The target is a heavy-metal-associated domain-containing protein from Bacillales.

Target sequence: MHTERISVTGMKDENDAKKVSKTLHNVWGIQQAEVSLQKGEALVSYDEKAASLVDFQQAIRDLGYEVAFAHDPFHADMK

Starting minibinder sequence: SNARDEAEFRRRNSDARERVADIRERQPELYERNKEDYARRFIEAGRLAKAGDFRGAFRILDEIAAQ

In silico complex, binder last:
């Protein structure tokens, strides 16, 4: 079981956050999704044998929002 | 829910994801060109399965695995 944080750009109100939450819950292998409009983040807990992080990121992109830093650890902590 | 269909979905999903992992390892340029499309297909297969259309879901997963 993996829990991952996804940065989501473009959510403007709670209706946007609800759309993101709904699409994440429809991805096979999801267990829990929490979306914070205030933080611009989605937190997903999922079965890593049934899904990958790219699935959730793509579901968000397909709604028209941006997913930042998903494959670019530019801010990776170096120690 | 139909437990037999869900088990069959899991098996086919695992096979398709294994095929994509193999493509990523052996043909990284092909993977990079298609990774969003692979993700969209996996998402759609899962949506069909959740809606009870396992025949549609299996068709998608078998197409991926056959690449």
């Amino acid at each position: 079981m993996h829990t991952e944080r996804i940065s989501v750009t473009g959510m403007k109100d709670e209706n946007d956050a609800k759309k993101v939450s709904k699409t994440l819950h429809n991805v096979w292998g999801i267990q829990q999704a929490e979306v914070s409009l205030q933080k611009g983040e989605a937190l997903v807990s999922y079965d890593e044998k049934a899904a990958s992080l790219v699935d959730f990121q793509q579901a968000i992109r397909d709604l028209g929002y941006e997913v930042a830093f998903a494959h670019d650890p530019f801010h990776a902590d170096m120690k | 829910s139909n437990a037999r269909d869900e088990a069959e979905f899991r098996r086919r999903n695992s096979d398709a994801r294994e095929r994509v992992a193999d493509i990523r390892e052996r043909q990284p340029e092909l993977y990079e060109r298609n990774k969003e499309d692979y993700a969209r297909r996996f998402i759609e297969a899962g949506r069909l399965a959740k809606a009870g259309d396992f025949r549609g879901a299996f068709r998608i997963l078998d197409e991926i695995a056959a690449q």

Every structure and binding outcome here comes from prediction, and none has been measured.

## Step 1: R47K

Is R47K predicted to harm binding? No, it is neutral. The reference, meaning the best design so far, remains the starting sequence.

Arg47, on the binder's second helix, only grazes the target's Asn26. Lysine keeps the positive charge but makes no lasting contact, so that light touch appears to matter little.

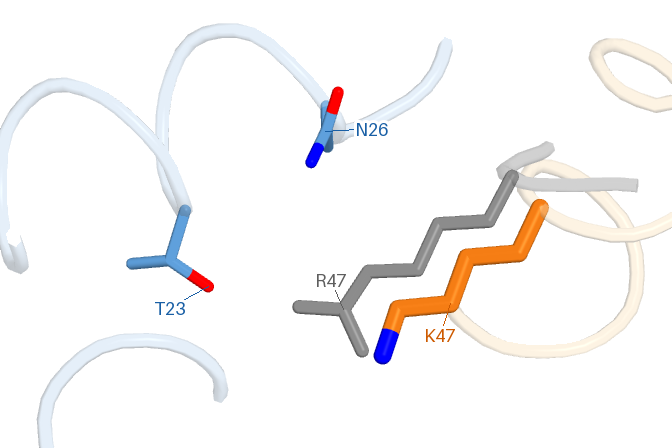
R47K near Thr23 and Asn26, with the old side chain in gray, the new one in orange and the target's residues in blue. The close-ups each come from a single predicted structure, whose polar contacts are dashed; only those that persist from model to model count as bonds in the text.

## Step 2: I43H

Is the I43H variant predicted to bind worse than the reference? Yes, far worse.

Ile43, also on the second helix, lies against Asp55, Gln58 and Ala59 of a target helix. Histidine keeps only Gln58 and adds a hydrogen bond to the target's Asp62. The binder shifts, gaining contacts through its first helix while its Glu36 and Ala39 lose theirs. A polar ring seems a poor substitute for isoleucine's nonpolar fit.

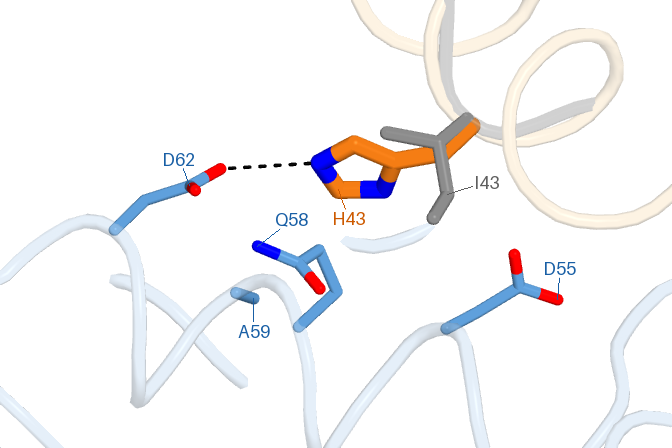
I43H with the target's Asp55, Gln58, Ala59 and Asp62, the old binder laid onto the new pose.

## Step 3: K35N

Does K35N make a better, worse or equivalent binder? An equivalent one, by prediction, and the reference is unchanged.

Lys35, on the second helix, has no consistent partner in this design, and asparagine merely brushes the target's Val54. There seems to be little at stake in either side chain.

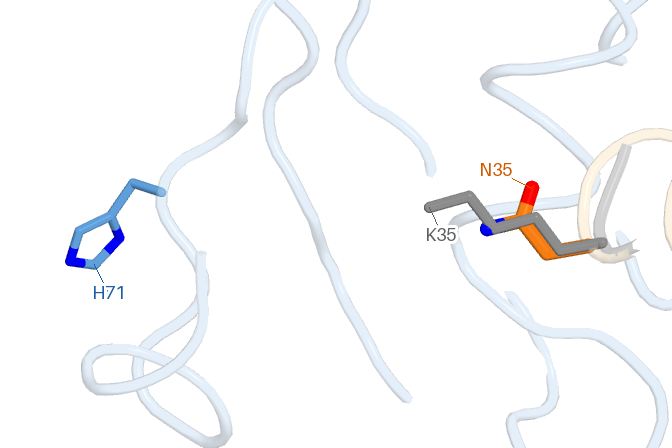
K35N near the target's His71.

## Step 4: I43R

Is I43R expected to damage binding? Yes, severely.

Arginine keeps contact with the target's Ala59 and forms a salt bridge with Asp62, but gives up isoleucine's packing against Asp55 and Gln58. As with histidine, a new polar bond apparently cannot pay for the lost fit. Even charged and polar target residues have carbon-rich stems that a nonpolar side chain can cover.

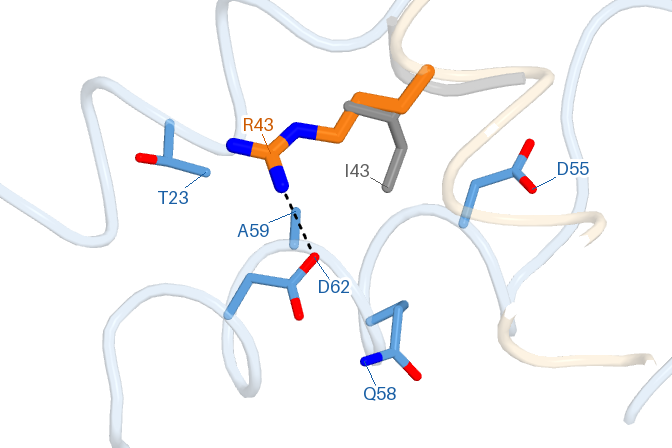
I43R with the target's Asp55, Gln58, Ala59 and Asp62.

## Step 5: A39L

Does the A39L variant fall below the reference in predicted binding? Yes, far below.

Ala39, on the second helix, nestles against the target's Val54 and Gln58. With leucine there, no reliable binding pose emerges. Both side chains are nonpolar, so the likely trouble is size: the helices may sit too close for much more than a methyl group.

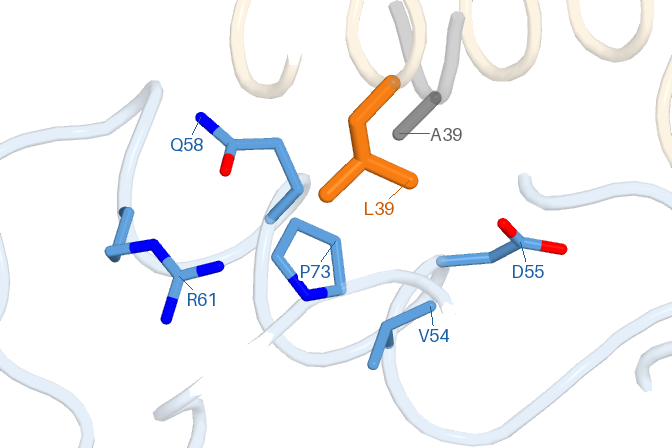
A39L with the target's Val54, Asp55, Gln58 and Arg61.

## Step 6: A39E

Is A39E better, worse or equivalent? It is predicted to be a much worse binder.

Alanine's snug contact with the target's Val54 and Gln58 again gives way to an uncertain pose. Glutamate probably crowds the same space, and it would also bring a negative charge near the target's Asp55.

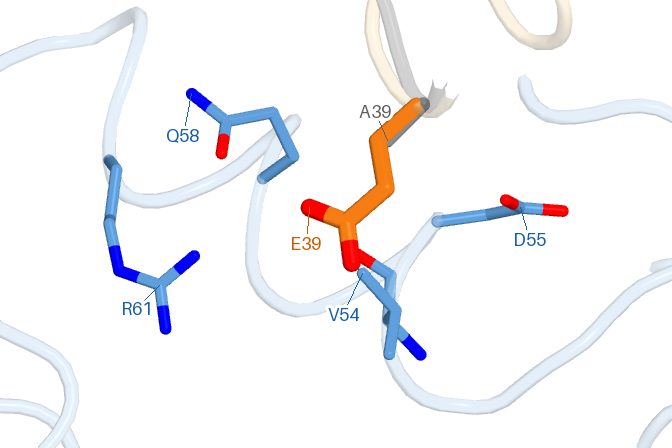
A39E laid onto the earlier design's pose, with the target's Val54, Asp55, Gln58 and Arg61.

## Step 7: N13Y

Is N13Y deleterious to predicted binding? Yes, it is.

Asn13, on the first helix, hydrogen-bonds to the backbone of Ala50 in a target loop. Tyrosine also makes that bond and leans on the target's Trp28 and Ala50, while the binder's Lys35 and Ala39 pick up contacts too. These gains don't explain the decline, but they show that more contact need not mean a better design.

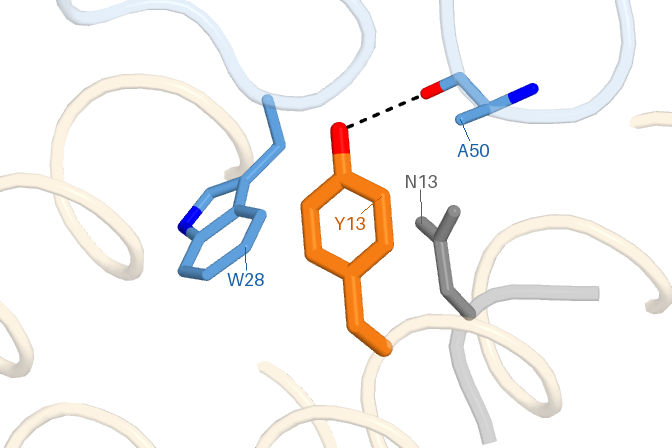
N13Y with the target's Trp28 and Ala50.

## Step 8: A49K

Is the A49K variant expected to bind less well than the reference? Yes, much less well.

Ala49, on the second helix, touches Trp28 in a target loop. With lysine, the binder has no convincing placement. A plausible reason is that this spot beside the tryptophan's ring favors nonpolar company, whereas lysine's charged tip needs water or a polar partner.

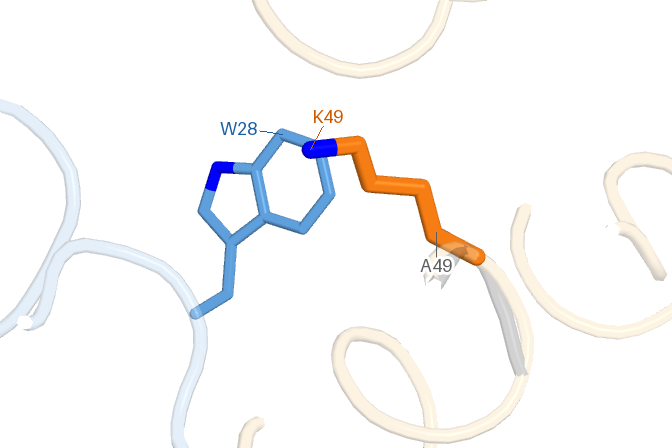
A49K laid onto the earlier design's pose, with the target's Trp28.

## Step 9: K50Q

How does K50Q compare: better, worse or equivalent? Far worse, according to the prediction.

The binder's Lys50, on the second helix, rests along the target's Asn26 and Trp28 and hydrogen-bonds to the backbone of His25. Glutamine leaves the pose unresolved. Shorter and uncharged, it may be unable to supply both the carbon stem and the bonding tip.

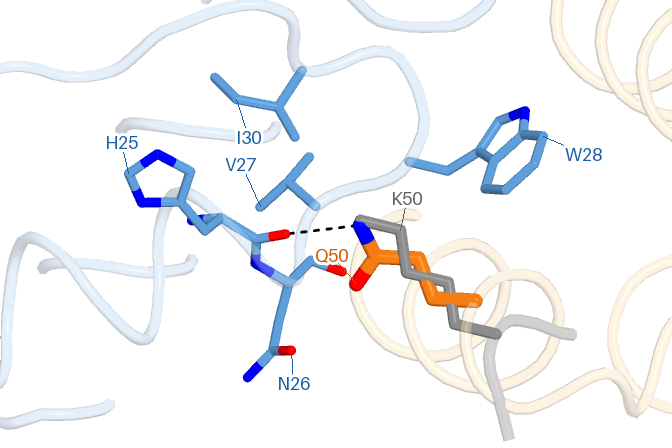
K50Q with the target's His25, Asn26, Val27 and Trp28.

## Step 10: F9Y

Is F9Y predicted to hurt binding? Yes, badly.

Phe9, on the first helix, sits against the target's Trp28, and so does tyrosine. The contacts therefore don't account for the drop. The only chemical difference is a hydroxyl group, which may be hard to accommodate in a nonpolar setting.

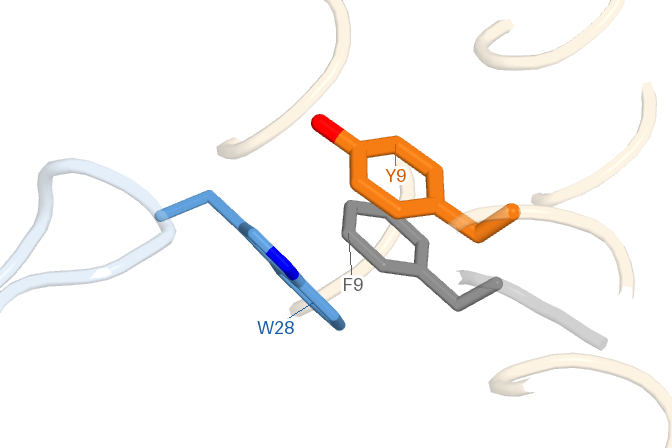
F9Y with the target's Trp28.

## Step 11: R17Q

Is the R17Q variant a weaker binder than the reference? Yes, it is predicted to be far weaker.

Arg17, on the first helix, does several jobs. It lies along the target's Ala50 and Ala51, hydrogen-bonds to the Ala50 backbone and forms a salt bridge with Asp55. With glutamine, the complex cannot be modelled with confidence. Arginine's reach and positive charge probably both count, since together they link the target's loop to the neighboring helix.

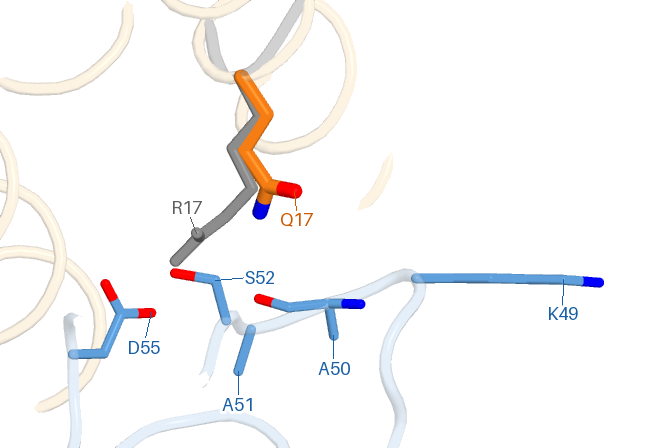
R17Q laid onto the earlier design's pose, with the target's Ala50, Ala51, Ser52 and Asp55.

## Step 12: I43S

Is I43S an improvement, a setback or a tie? A large setback in predicted binding.

Serine replaces the isoleucine that covers the target's Asp55, Gln58 and Ala59, and no dependable pose results. Small, aromatic and long polar side chains have now all fared poorly here, which suggests a need for nonpolar bulk.

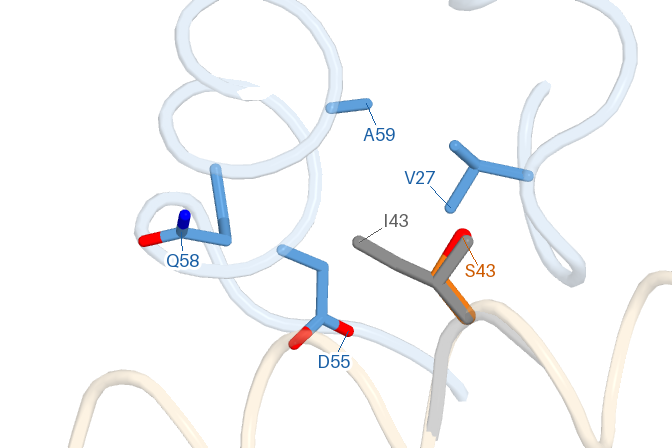
I43S laid onto the earlier design's pose, with the target's Val27, Asp55, Gln58 and Ala59.

## Step 13: F9D

Is F9D expected to impair binding? Yes, greatly.

Phenylalanine offers the target's Trp28 a broad nonpolar face. Aspartate is short and charged, and with it the binder's position becomes uncertain. Taken with the tyrosine result, this suggests that polar groups are unwelcome here.

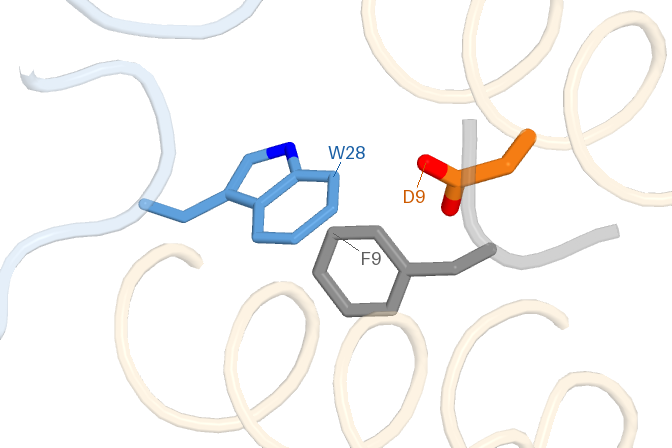
F9D with the target's Trp28.

## Step 14: A49L

Is the A49L variant predicted to bind worse than the reference? No, it is better, and it becomes the new reference.

Leucine keeps alanine's contact with the target's Trp28 and likely covers more of the ring. Elsewhere, the binder's Glu36 gains a salt bridge with the target's Arg61. Since leucine fits, lysine's trouble here was probably more its charge than its bulk.

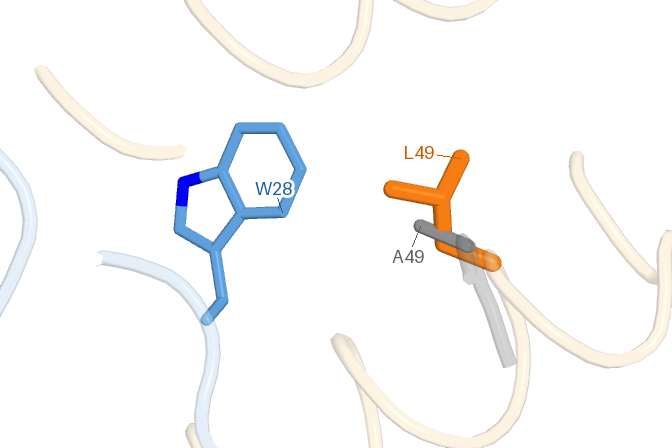
A49L with the target's Trp28.

## Step 15: A39D

Does A39D give a better, worse or equivalent binder? A far worse one, as modelled.

Losing the alanine beside the target's Val54 and Gln58 once more leaves no trustworthy pose. Aspartate is shorter than glutamate but still larger than alanine, and it could repel the target's Asp55. Limited room is the simplest explanation that also covers leucine.

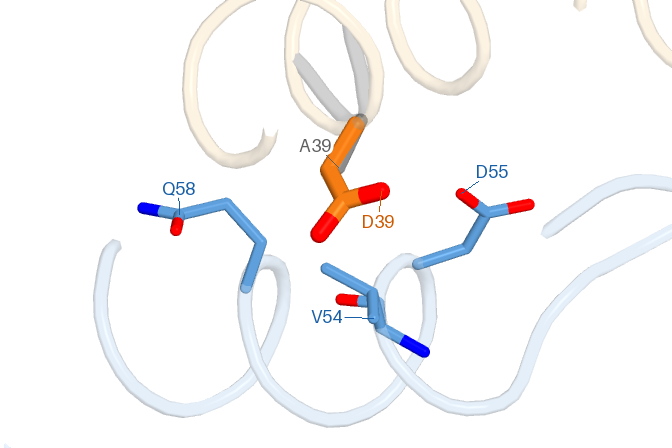
A39D laid onto the earlier design's pose, with the target's Val54, Asp55 and Gln58.

## Step 16: E36G

Is E36G deleterious to binding? No, it is predicted to be advantageous, and the reference now carries both A49L and E36G.

Glu36, on the second helix, contacts the target's Gln58 and forms the salt bridge with Arg61. Glycine drops the bridge and only skims Gln58, with which the binder's Ile43 also loses contact. Meanwhile the binder's Arg10 and Asn13 come to rest against the target's Trp28. Removing the side chain may let the binder settle toward that tryptophan, a gain that would outweigh the salt bridge.

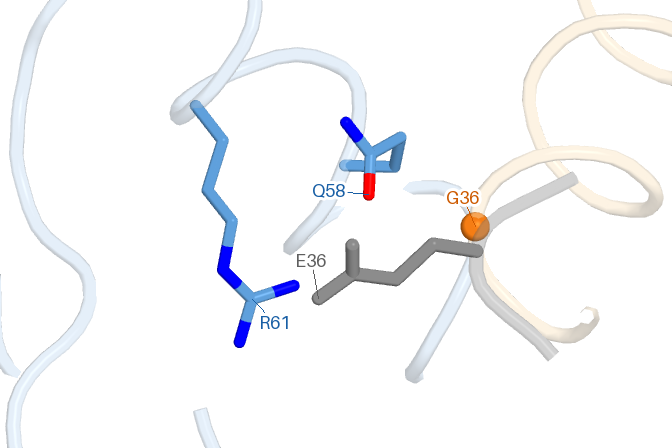
E36G with the target's Gln58 and Arg61.

## Step 17: K35Q

Does the K35Q variant trail the reference in predicted binding? No, it is equivalent, and the edit is not kept.

In this reference, the binder's Lys35 lies against the target's Val54, and glutamine does the same. The contact presumably uses the carbon stem that both share. As with asparagine earlier, losing the charge makes little difference.

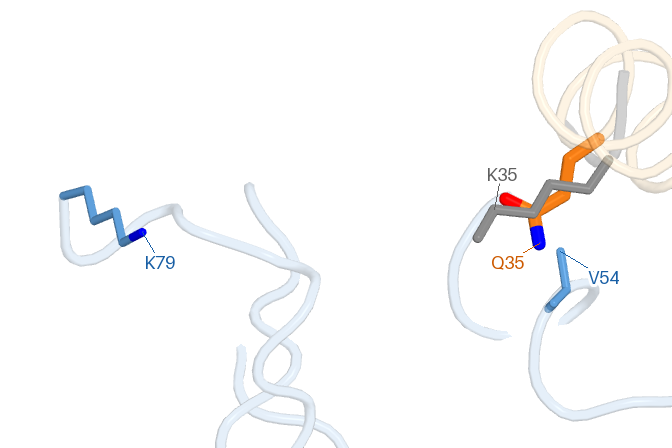
K35Q with the target's Val54 and Lys79.

## Step 18: F9M

Is F9M better, worse or equivalent for binding? The prediction is worse.

Methionine still meets the target's Trp28, but the binder's Asn13 loses its hydrogen bond to the backbone of the target's Ala50. A flexible nonpolar chain may hold the first helix less firmly than phenylalanine's rigid ring does.

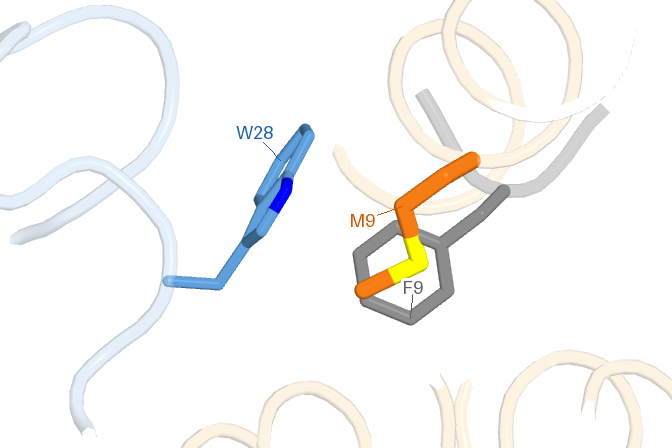
F9M with the target's Trp28.

## What this target wants

The best design carries A49L and E36G. It is predicted to bind far better than the starting sequence, with a confidently modelled interface.

Final sequence: SNARDEAEFRRRNSDARERVADIRERQPELYERNKGDYARRFIEAGRLLKAGDFRGAFRILDEIAAQ

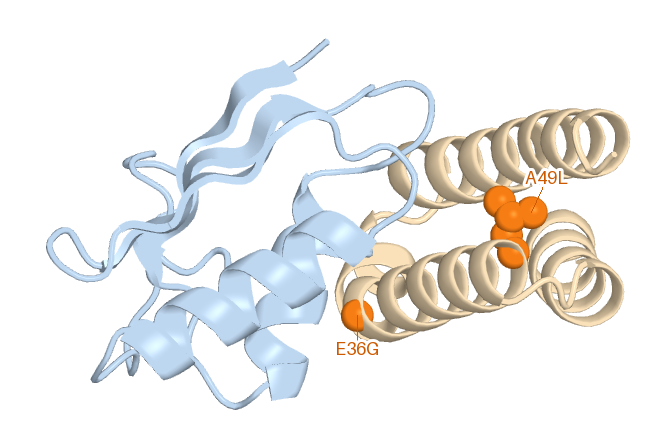
The final complex, with the target in pale blue, the binder in pale orange and the positions edited by A49L and E36G as orange spheres.

The predictions favor a binder that surrounds the target's Trp28, as Phe9, Arg10, Asn13 and Leu49 do. Position 9 does best with phenylalanine and position 49 with leucine, and a charge at either is costly. The binder's Lys50 also seems worth keeping: glutamine fares poorly in the starting design, although the lysine is not among the final contacts.

At the target's Ala50 loop, the predictions favor the binder's Asn13 and Arg17, both bonding to the backbone, with the arginine also pairing with the target's Asp55. Along the target helix from Val54 to Asp62, they favor a tiny Ala39, a nonpolar Ile43 and glycine over glutamate at position 36. The binder's Arg40 adds a salt bridge to the target's Asp62, though no edit tests it. Binder positions 35 and 47 tolerate the polar swaps tried.

The edits to avoid, on these predictions, are those that enlarge position 39, shorten and neutralize Arg17, or trade nonpolar packing at positions 9, 43 and 49 for polar groups, even when a new hydrogen bond or salt bridge comes with the trade.